# Fitting a minibinder sheet to a Paenibacillus peptide ABC transporter substrate-binding protein

This site posed a problem of mixed chemistry: nonpolar patches on helices lay among charged and polar side chains, and a 66-residue minibinder had to cover the patches without stranding polar groups away from water. All structures and outcomes here were computed, and none came from an assay.

The target, a peptide ABC transporter substrate-binding protein from Paenibacillus: MGTSVVEALEQLKMTGVRMTPQRHAILTYLMDAMTHPTADEIHKSLSPQFPSMSVATIYNNLRLFVEAGLVRELTYGDDSSRFDADLSDHYHAICKSCGTIVDFEHPPLLEVERVASKETGFVVEGHRMEIYGLCGECSTAGNTH

The starting binder and initial lead: QLRETVRDDDGIWILELRPARQTPDEVLFRARYYDADTGRLVQDAEMRLRLRNGRWRLVGVSYAAQ

Computed backbone of the complex, before any changes:
């Protein structure tokens, strides 16, 4: 077993999140969907595969994932919480007009972290980045009038 | 190389993790779930871990391609 495999297994065990078929399915759904679903939306999509899995169970698993750093909880205004897999190589664009959140893919901005470390002397542990603007619908609506 | 029993609302499963690919900064595990009662394979999946800032982090999960 290589050194990388041994280290990766130790870190996975230390997270404390045991990956069950339900948990794997929830996280895979978030990785693949390119959307920011609510717990209800996740339940609707997965309930045919997992008849015993309630919305409450999904929400509890999502909270575990948030605490473990695997999922990010997103709240804007008074809407129900939405969830995103916060471990993948993609970022968010936010419409300033309607509040829609759209994912886009990009490798982690590790050079930004490196520059920040050099310039500030921080031991950098991560970053967040969001793009702001108008979505296609809001931009088009403004242009027609 | 890791085998463990895991439980959710739908049953009791045996999770088998085997390394499928590794580099100095990435490990891809094949994750197979077996029904603990029947031994039947019920889910065949992958977990990707990547080294970031000195820590290994889960960065991807997916179902295995056949």
């Amino acid at each position: 077993m290589g050194t990388s495999v041994v280290e990766a297994l130790e870190q996975l065990k230390m997270t404390g999140v045991r990956m069950t078929p339900q948990r794997h399915a929830i996280l895979t759904y978030l990785m693949d969907a390119m959307t920011h679903p609510t717990a209800d939306e996740i339940h609707k999509s997965l309930s045919p595969q997992f008849p015993s899995m309630s919305v409450a169970t999904i929400y509890n698993n999502l909270r575990l994932f948030v605490e473990a750093g695997l999922v990010r909880e997103l709240t804007y205004g008074d809407d129900s919480s939405r969830f995103d897999a916060d471990l993948s190589d993609h970022y968010h664009a936010i419409c300033k007009s309607c509040g829609t959140i759209v994912d886009f893919e990009h490798p982690p901005l590790l050079e930004v972290e490196r520059v920040a470390s050099k310039e500030t002397g921080f031991v950098v542990e991560g970053h967040r980045m969001e793009i702001y603007g108008l979505c296609g619908e809001c931009s088009t609506a403004g242009n027609t009038h | 190389q890791l085998r463990e029993t895991v439980r959710d609302d739908d049953g009791i499963w045996i999770l088998e993790l085997r390394p499928a690919r590794q580099t100095p900064d990435e490990v891809l595990f094949r994750a197979r779930y077996y029904d603990a009662d029947t031994g039947r394979l019920v889910q065949d999946a992958e977990m990707r871990l990547r080294l970031r800032n000195g820590r290994w982090r889960l960065v991807g999960v997916s179902y295995a391609a056949q």

Each design made several swaps in the current lead, so explanations are inferences. Swapped residues always belong to the binder.

## The sheet face and its flanks

Design 1 swapped Glu4 to Lys, Ala45 to Thr and Leu49 to Phe. Glu4 had formed a salt bridge with target Arg18, while Ala45 and Leu49 had touched target His24 and Ala8. The change hurt predicted binding badly, leaving no reliable pose. Lysine may have repelled the target's arginine.

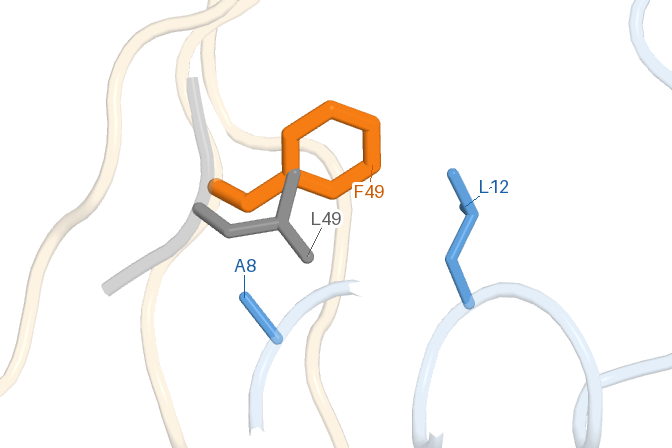
Leu49 to Phe, overlaid on the earlier pose near target Ala8 and Leu12, with the old side chain gray, the new orange and the target blue. Throughout, dashed lines are the polar contacts of just the one model drawn; only those that persist from model to model count as bonds in the text.

Design 2 swapped Asp9 to Gly, Gln22 to Glu and Arg55 to Trp. The old residues had, respectively, hydrogen-bonded to target Thr57, rested on target Val5 and grazed target Gln11. Our calculations indicated that these swaps strongly disfavored complex formation. No dependable placement emerged; a new charge beside valine was one possible cost.

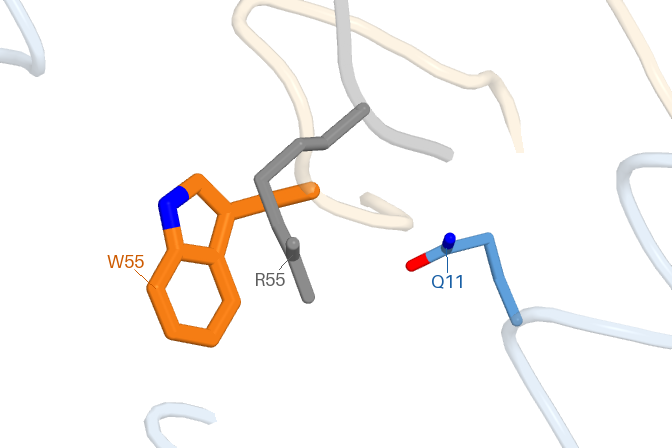
Arg55 to Trp, overlaid on the earlier pose near target Gln11.

Design 3 swapped Glu4 to Asp, Asp8 to Val, Phe29 to Met and Leu58 to Asn. Their target partners had been, in order, Arg18; Thr20 and Gln22; Val5, Ala8 and Leu9; and Leu70. What this did to modelled binding was weaken it greatly. The pose became uncertain, perhaps partly because polar asparagine suited a leucine neighbor poorly.

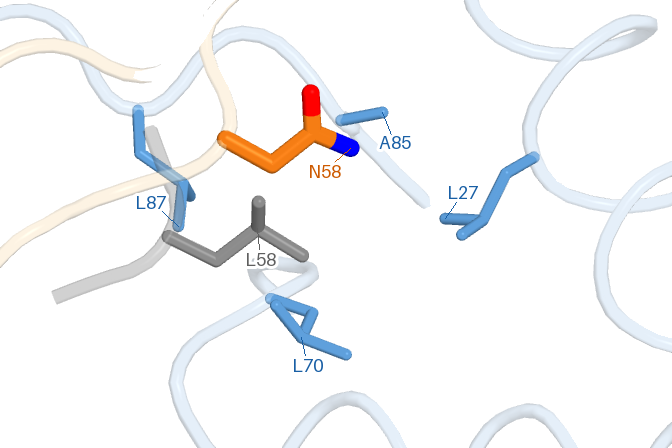
Leu58 to Asn among target Leu27, Leu70, Ala85 and Leu87.

Design 4 swapped Glu4 to Asp, Arg52 to Gln, Leu58 to His and Gly60 to Ala. Glu4 and Arg52 had paired with target Arg18 and Asp89, Leu58 had met target Leu70, and Gly60 had skimmed target Met31 and Leu87. The change severely hurt predicted binding. No convincing complex formed, plausibly because both charge pairing and nonpolar packing suffered.

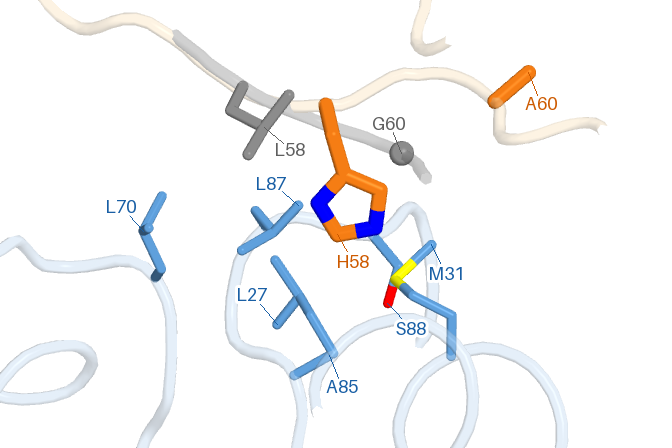
Leu58 to His and Gly60 to Ala, overlaid on the earlier pose near target Met31, Leu70 and Leu87.

## The helices around target His24 and Ala8

Design 5 swapped Met47 to Leu, Tyr63 to Ile and Ala64 to Leu. Met47 had touched target Met19 and His24, Tyr63 had touched target Thr28, and Ala64 had lacked a steady partner. Our calculations indicated that the swaps favored complex formation, making this the current lead. Leu47 kept the same partners, Leu64 stayed free, and Ile63 added target His24 and Ala25. Binder Tyr33 and the Glu46 backbone gained hydrogen bonds to that histidine, suggesting better seating around it.

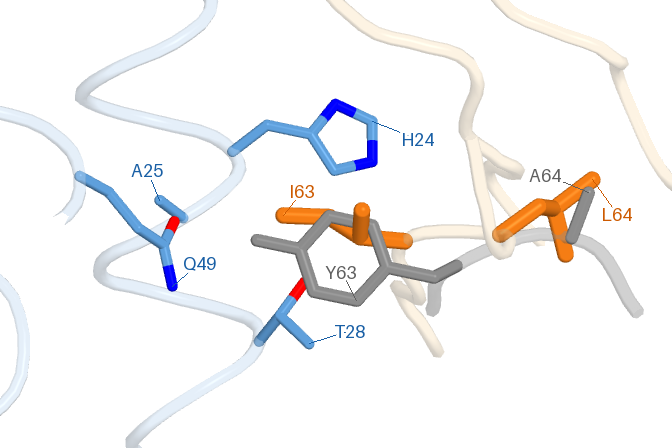
Tyr63 to Ile and Ala64 to Leu with target His24, Ala25 and Thr28.

Design 6 swapped Glu4 to Ile, Ala31 to Pro and Trp56 to Tyr. The first two had grazed target Arg18 and His24; Trp56 had covered target Ser4, Glu7, Ala8 and Gln11, hydrogen-bonding to the glutamate. The effect on modelled binding was to weaken it sharply. Tyr56 kept those neighbors without the bond, and proline, lacking a backbone NH, may have disturbed its strand.

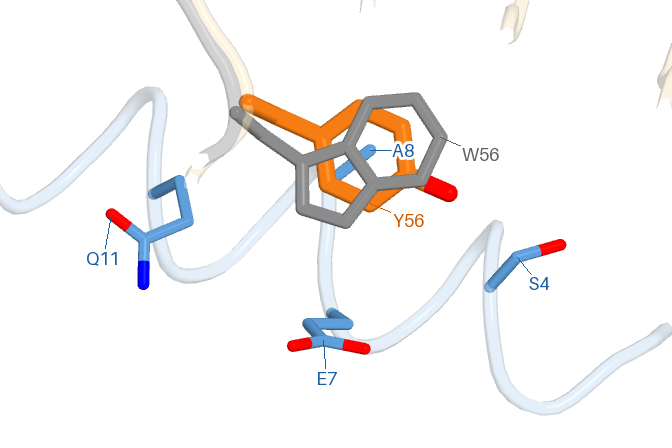
Trp56 to Tyr against target Ser4, Glu7, Ala8 and Gln11.

Design 7 swapped Val27 to Tyr, Tyr33 to Phe and Val59 to Ile. Val27 had touched target Ser4, Val5 and Ala8, Tyr33 had spanned target Met19 to Pro21 and bonded His24, and Val59 had skimmed the target's Leu87 region. The change hurt predicted binding greatly. Phe33, having no hydroxyl, lost the histidine, and Tyr27 lost target Val5; either could have mattered.

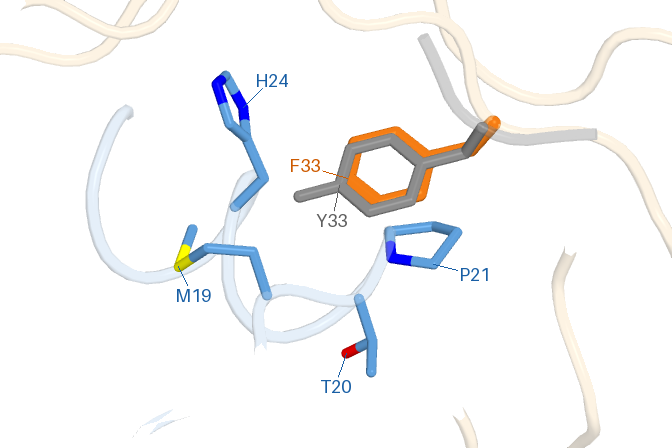
Tyr33 to Phe beside target Met19, Thr20, Pro21 and His24.

Design 8 swapped Phe29 to Val, Leu49 to Phe and Arg55 to Trp. Phe29 had covered target Val5, Ala8 and Leu9, Leu49 had shared that alanine, and Arg55 had brushed target Gln11. Our calculations indicated that this favored complex formation, and it became the current lead. Val29 receded, Phe49 reached target Ala8, Leu9 and Leu12, and Trp55 settled on target Gln11. Shrinking position 29 may have given Phe49 room it lacked in design 1.

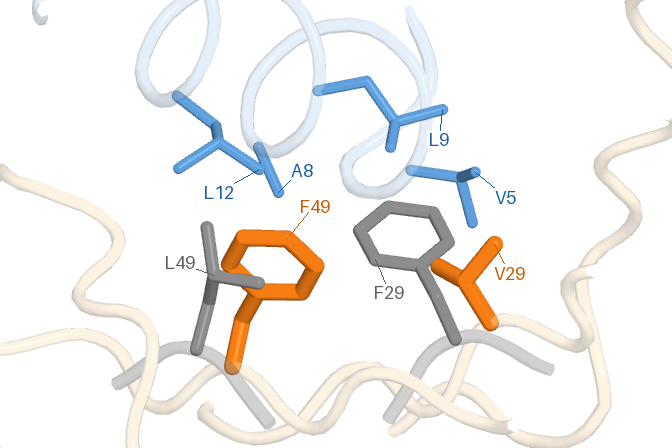
Leu49 to Phe and Phe29 to Val against target Val5, Ala8, Leu9 and Leu12.

Design 9 swapped Val29 to Gly, Glu46 to Thr and Arg50 to Met. All had made only light target contacts: Val5 and Leu9, His24, and Asp89, respectively. What this did to computed binding was weaken it drastically, with no trustworthy pose. Those contacts explained little, though glycine might have loosened the sheet.

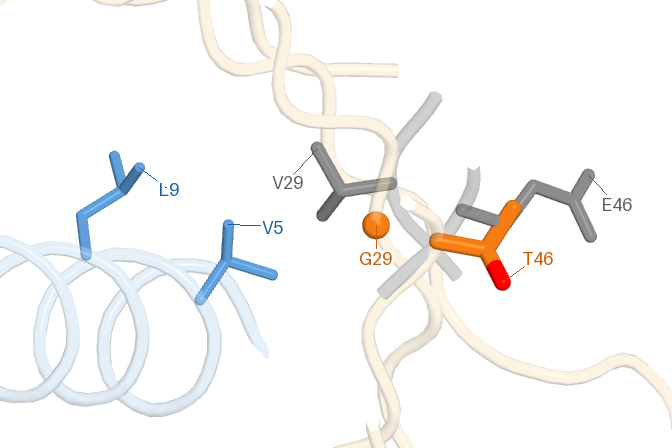
Val29 to Gly and Glu46 to Thr, with target Val5 and Leu9.

## The binder's loops and the target's Pro21 patch

Design 10 swapped Asp10 to Arg, Val27 to Tyr, Asn53 to Phe and Gly60 to Val. Asp10 had hydrogen-bonded to target Gln22 and Ser52, Val27 had met target Ser4 and Val5, and the others had grazed target Leu110, Met31 and Leu87. The change badly hurt predicted binding. Placement was unresolved, possibly because the larger side chains crowded the interface.

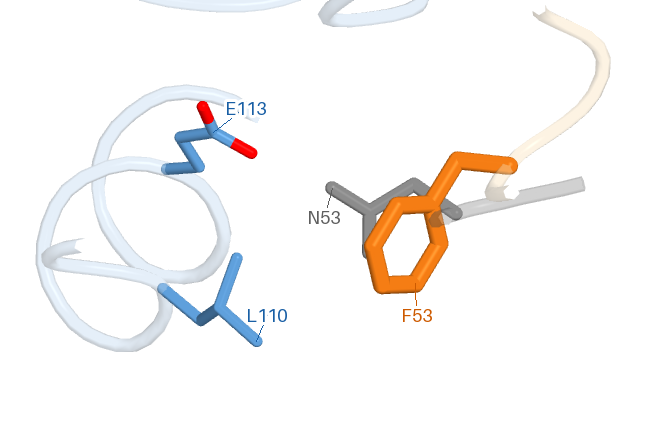
Asn53 to Phe, overlaid on the earlier pose near target Leu110 and Glu113.

Design 11 swapped Trp13 to Met, Val29 to Ile, Tyr33 to Phe and Ala45 to Arg. Val29 had brushed target Val5 and Leu9; the others had surrounded target Pro21 and His24. Our calculations indicated that this strongly disfavored complex formation. No clear pose remained, with the missing hydroxyl and bulky arginine as plausible causes.

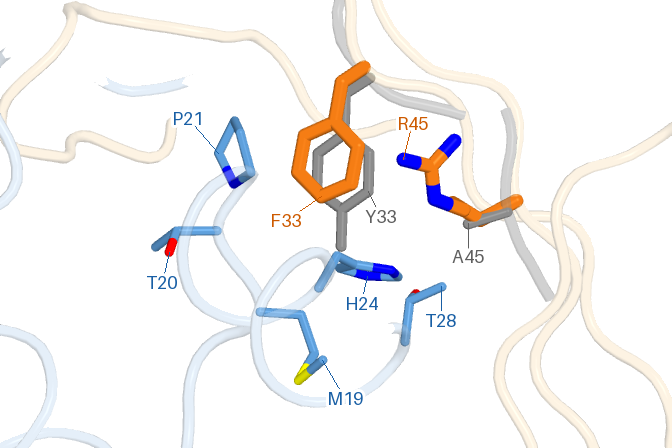
Tyr33 to Phe and Ala45 to Arg near target Pro21, His24 and Thr28.

Design 12 swapped Asp9 to Gly, Val27 to Leu, Gln43 to Leu and Ala45 to Gly. Their target partners had been Ser52 and Thr57; Ser4 and Val5; Pro21; and His24. The effect on modelled binding was to strengthen it, and this became the current lead. Leu27 kept the same partners, and Leu43 covered target Pro21, His24 and Ala25, perhaps using room left by Gly45. Broader packing apparently outweighed hydrogen bonds lost at binder positions 8, 9 and 43.

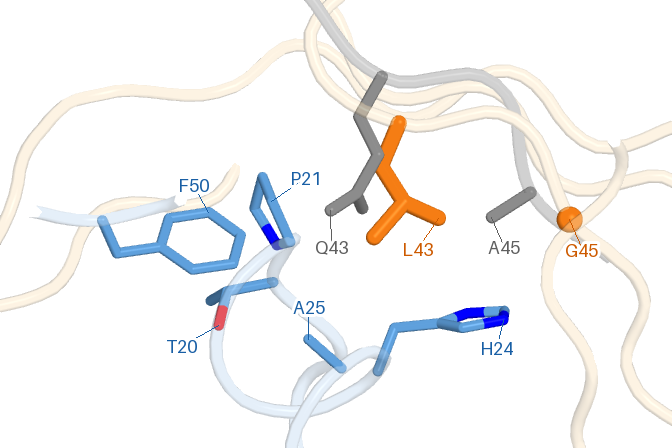
Gln43 to Leu and Ala45 to Gly near target Pro21, His24 and Ala25.

Design 13 swapped Glu4 to Arg, Asp10 to Glu and Leu47 to Met. Glu4 had paired with target Lys13 near like-charged Glu10, Asp10 had grazed target Gln22, Met53 and Thr57, and Leu47 had touched target His24. The change was about neutral for predicted binding and was not kept. The new glutamate hydrogen-bonded to target Thr57 and Met47 reached target Leu9 and Met19, possibly offsetting the lost salt bridge.

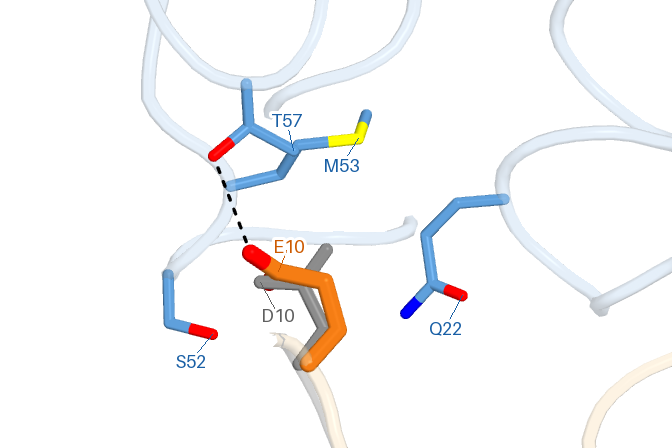
Asp10 to Glu beside target Gln22, Ser52, Met53 and Thr57.

## Strands four and five and the central face

Design 14 swapped Glu46 to Arg, Leu47 to Phe, Arg52 to Asp and Val59 to Ala. The first two had bordered target His24, Arg52 had lain on target Pro108 and Leu110, and Val59 had skimmed target Met31 and Leu87. Our calculations indicated that this heavily disfavored complex formation. No credible pose emerged; nearby target carboxylates may have repelled Asp52.

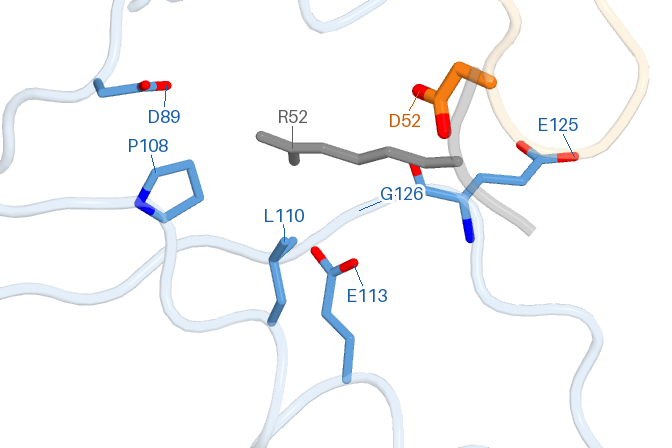
Arg52 to Asp, overlaid on the earlier pose near target Asp89, Pro108, Leu110 and Glu113.

Design 15 swapped Glu46 to Ile, Arg52 to Glu, Leu58 to Tyr and Gly60 to Arg. Their target neighbors had been His24; Pro108 and Leu110; Leu70; and Met31 and Leu87. What this did to computed binding was weaken it greatly. Tyr58 added target Leu12 and Met19, and Arg60 paired with target Asp32, but Glu52 disengaged. That loss, or crowding, may have outweighed the gains.

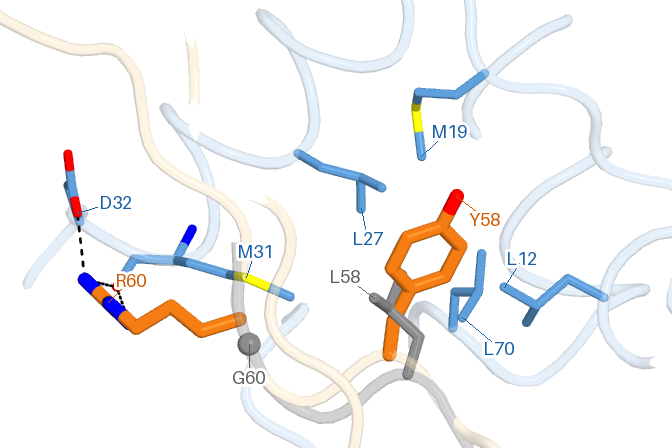
Leu58 to Tyr and Gly60 to Arg among target Leu12, Met19, Asp32 and Leu70.

Design 16 swapped Gln1 to Leu, Glu46 to Arg and Val59 to Ile. Gln1 had been free, while the others had brushed target His24, Met31 and Leu87. The change was roughly neutral for predicted binding, so the current lead stood. All three stayed peripheral, which probably explained the tolerance.

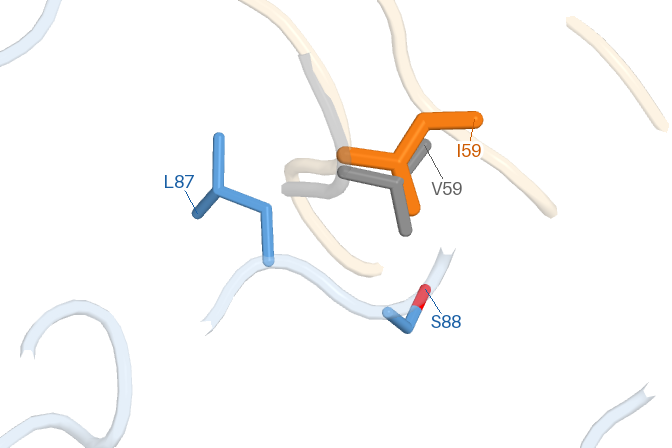
Val59 to Ile beside target Leu87 and Ser88.

Design 17 swapped Tyr33 to Arg, Phe49 to Thr and Trp55 to Val. These aromatics had covered target Met19 to Pro21 and His24; Ala8; and Gln11, Met14 and Glu125. Our calculations indicated that the swaps strongly disfavored complex formation. The binder found no definite position, likely for want of those broad rings.

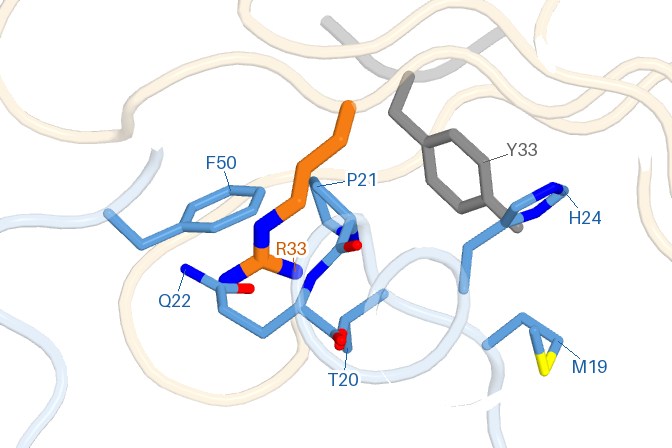
Tyr33 to Arg, overlaid on the earlier pose near target Met19, Pro21 and His24.

Design 18 swapped Asp8 to Met, Asp10 to Pro, Leu17 to Met and Leu47 to Phe. Their target neighbors had been Thr20; Gln22, Met53 and Thr57; Val5 and Leu9; and His24. The effect on modelled binding was to weaken it severely, leaving the pose uncertain. As in design 14, a rigid ring at position 47 may have fitted poorly.

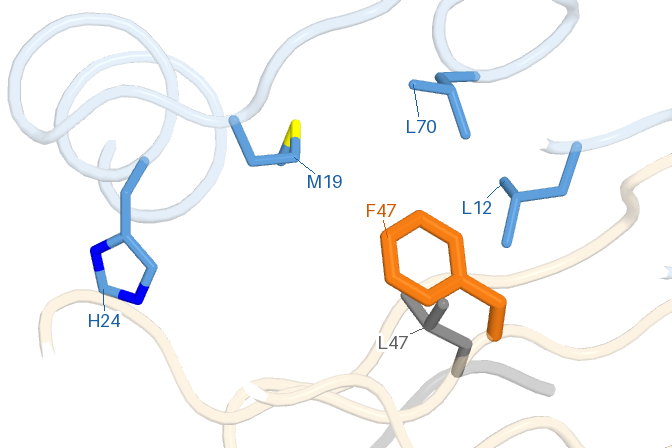
Leu47 to Phe among target Leu12, Met19, His24 and Leu70.

## The whole interface

Design 12, which also carried the swaps of designs 5 and 8, was best overall, with a confidently modelled interface and far better predicted binding than the start.

Its sequence: QLRETVRDGDGIWILELRPARQTPDELLVRARYYDADTGRLVLDGELRFRLRNGWWRLVGVSILAQ

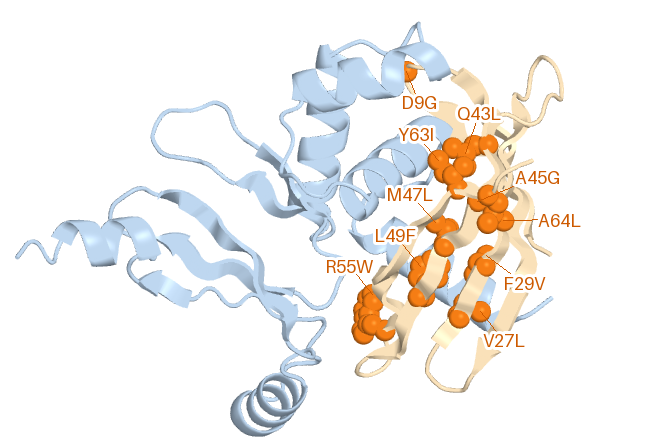
The final complex, with the target pale blue, the binder pale orange and side chains differing from the start as orange spheres.

The predictions favored enclosing the target's Pro21 to Thr28 stretch with binder Trp13, a hydrogen-bonding Tyr33, aliphatic residues at 43, 47 and 63, and a small residue at 45. Along the target's first helix, they favored binder Leu27, Phe49 together with Val29, and tryptophans at 55 and 56. Every lead also retained binder Arg52, Leu58 and Gly60, whereas positions 1, 4, 10, 46 and 59 tolerated some change.

The calculations argued against removing the Tyr33 hydroxyl, placing aromatics at 27 or 47, putting an acid at 52, making 58 more polar, or enlarging 60. Since no swap was tested alone, these preferences held for combinations and remained tentative for single residues.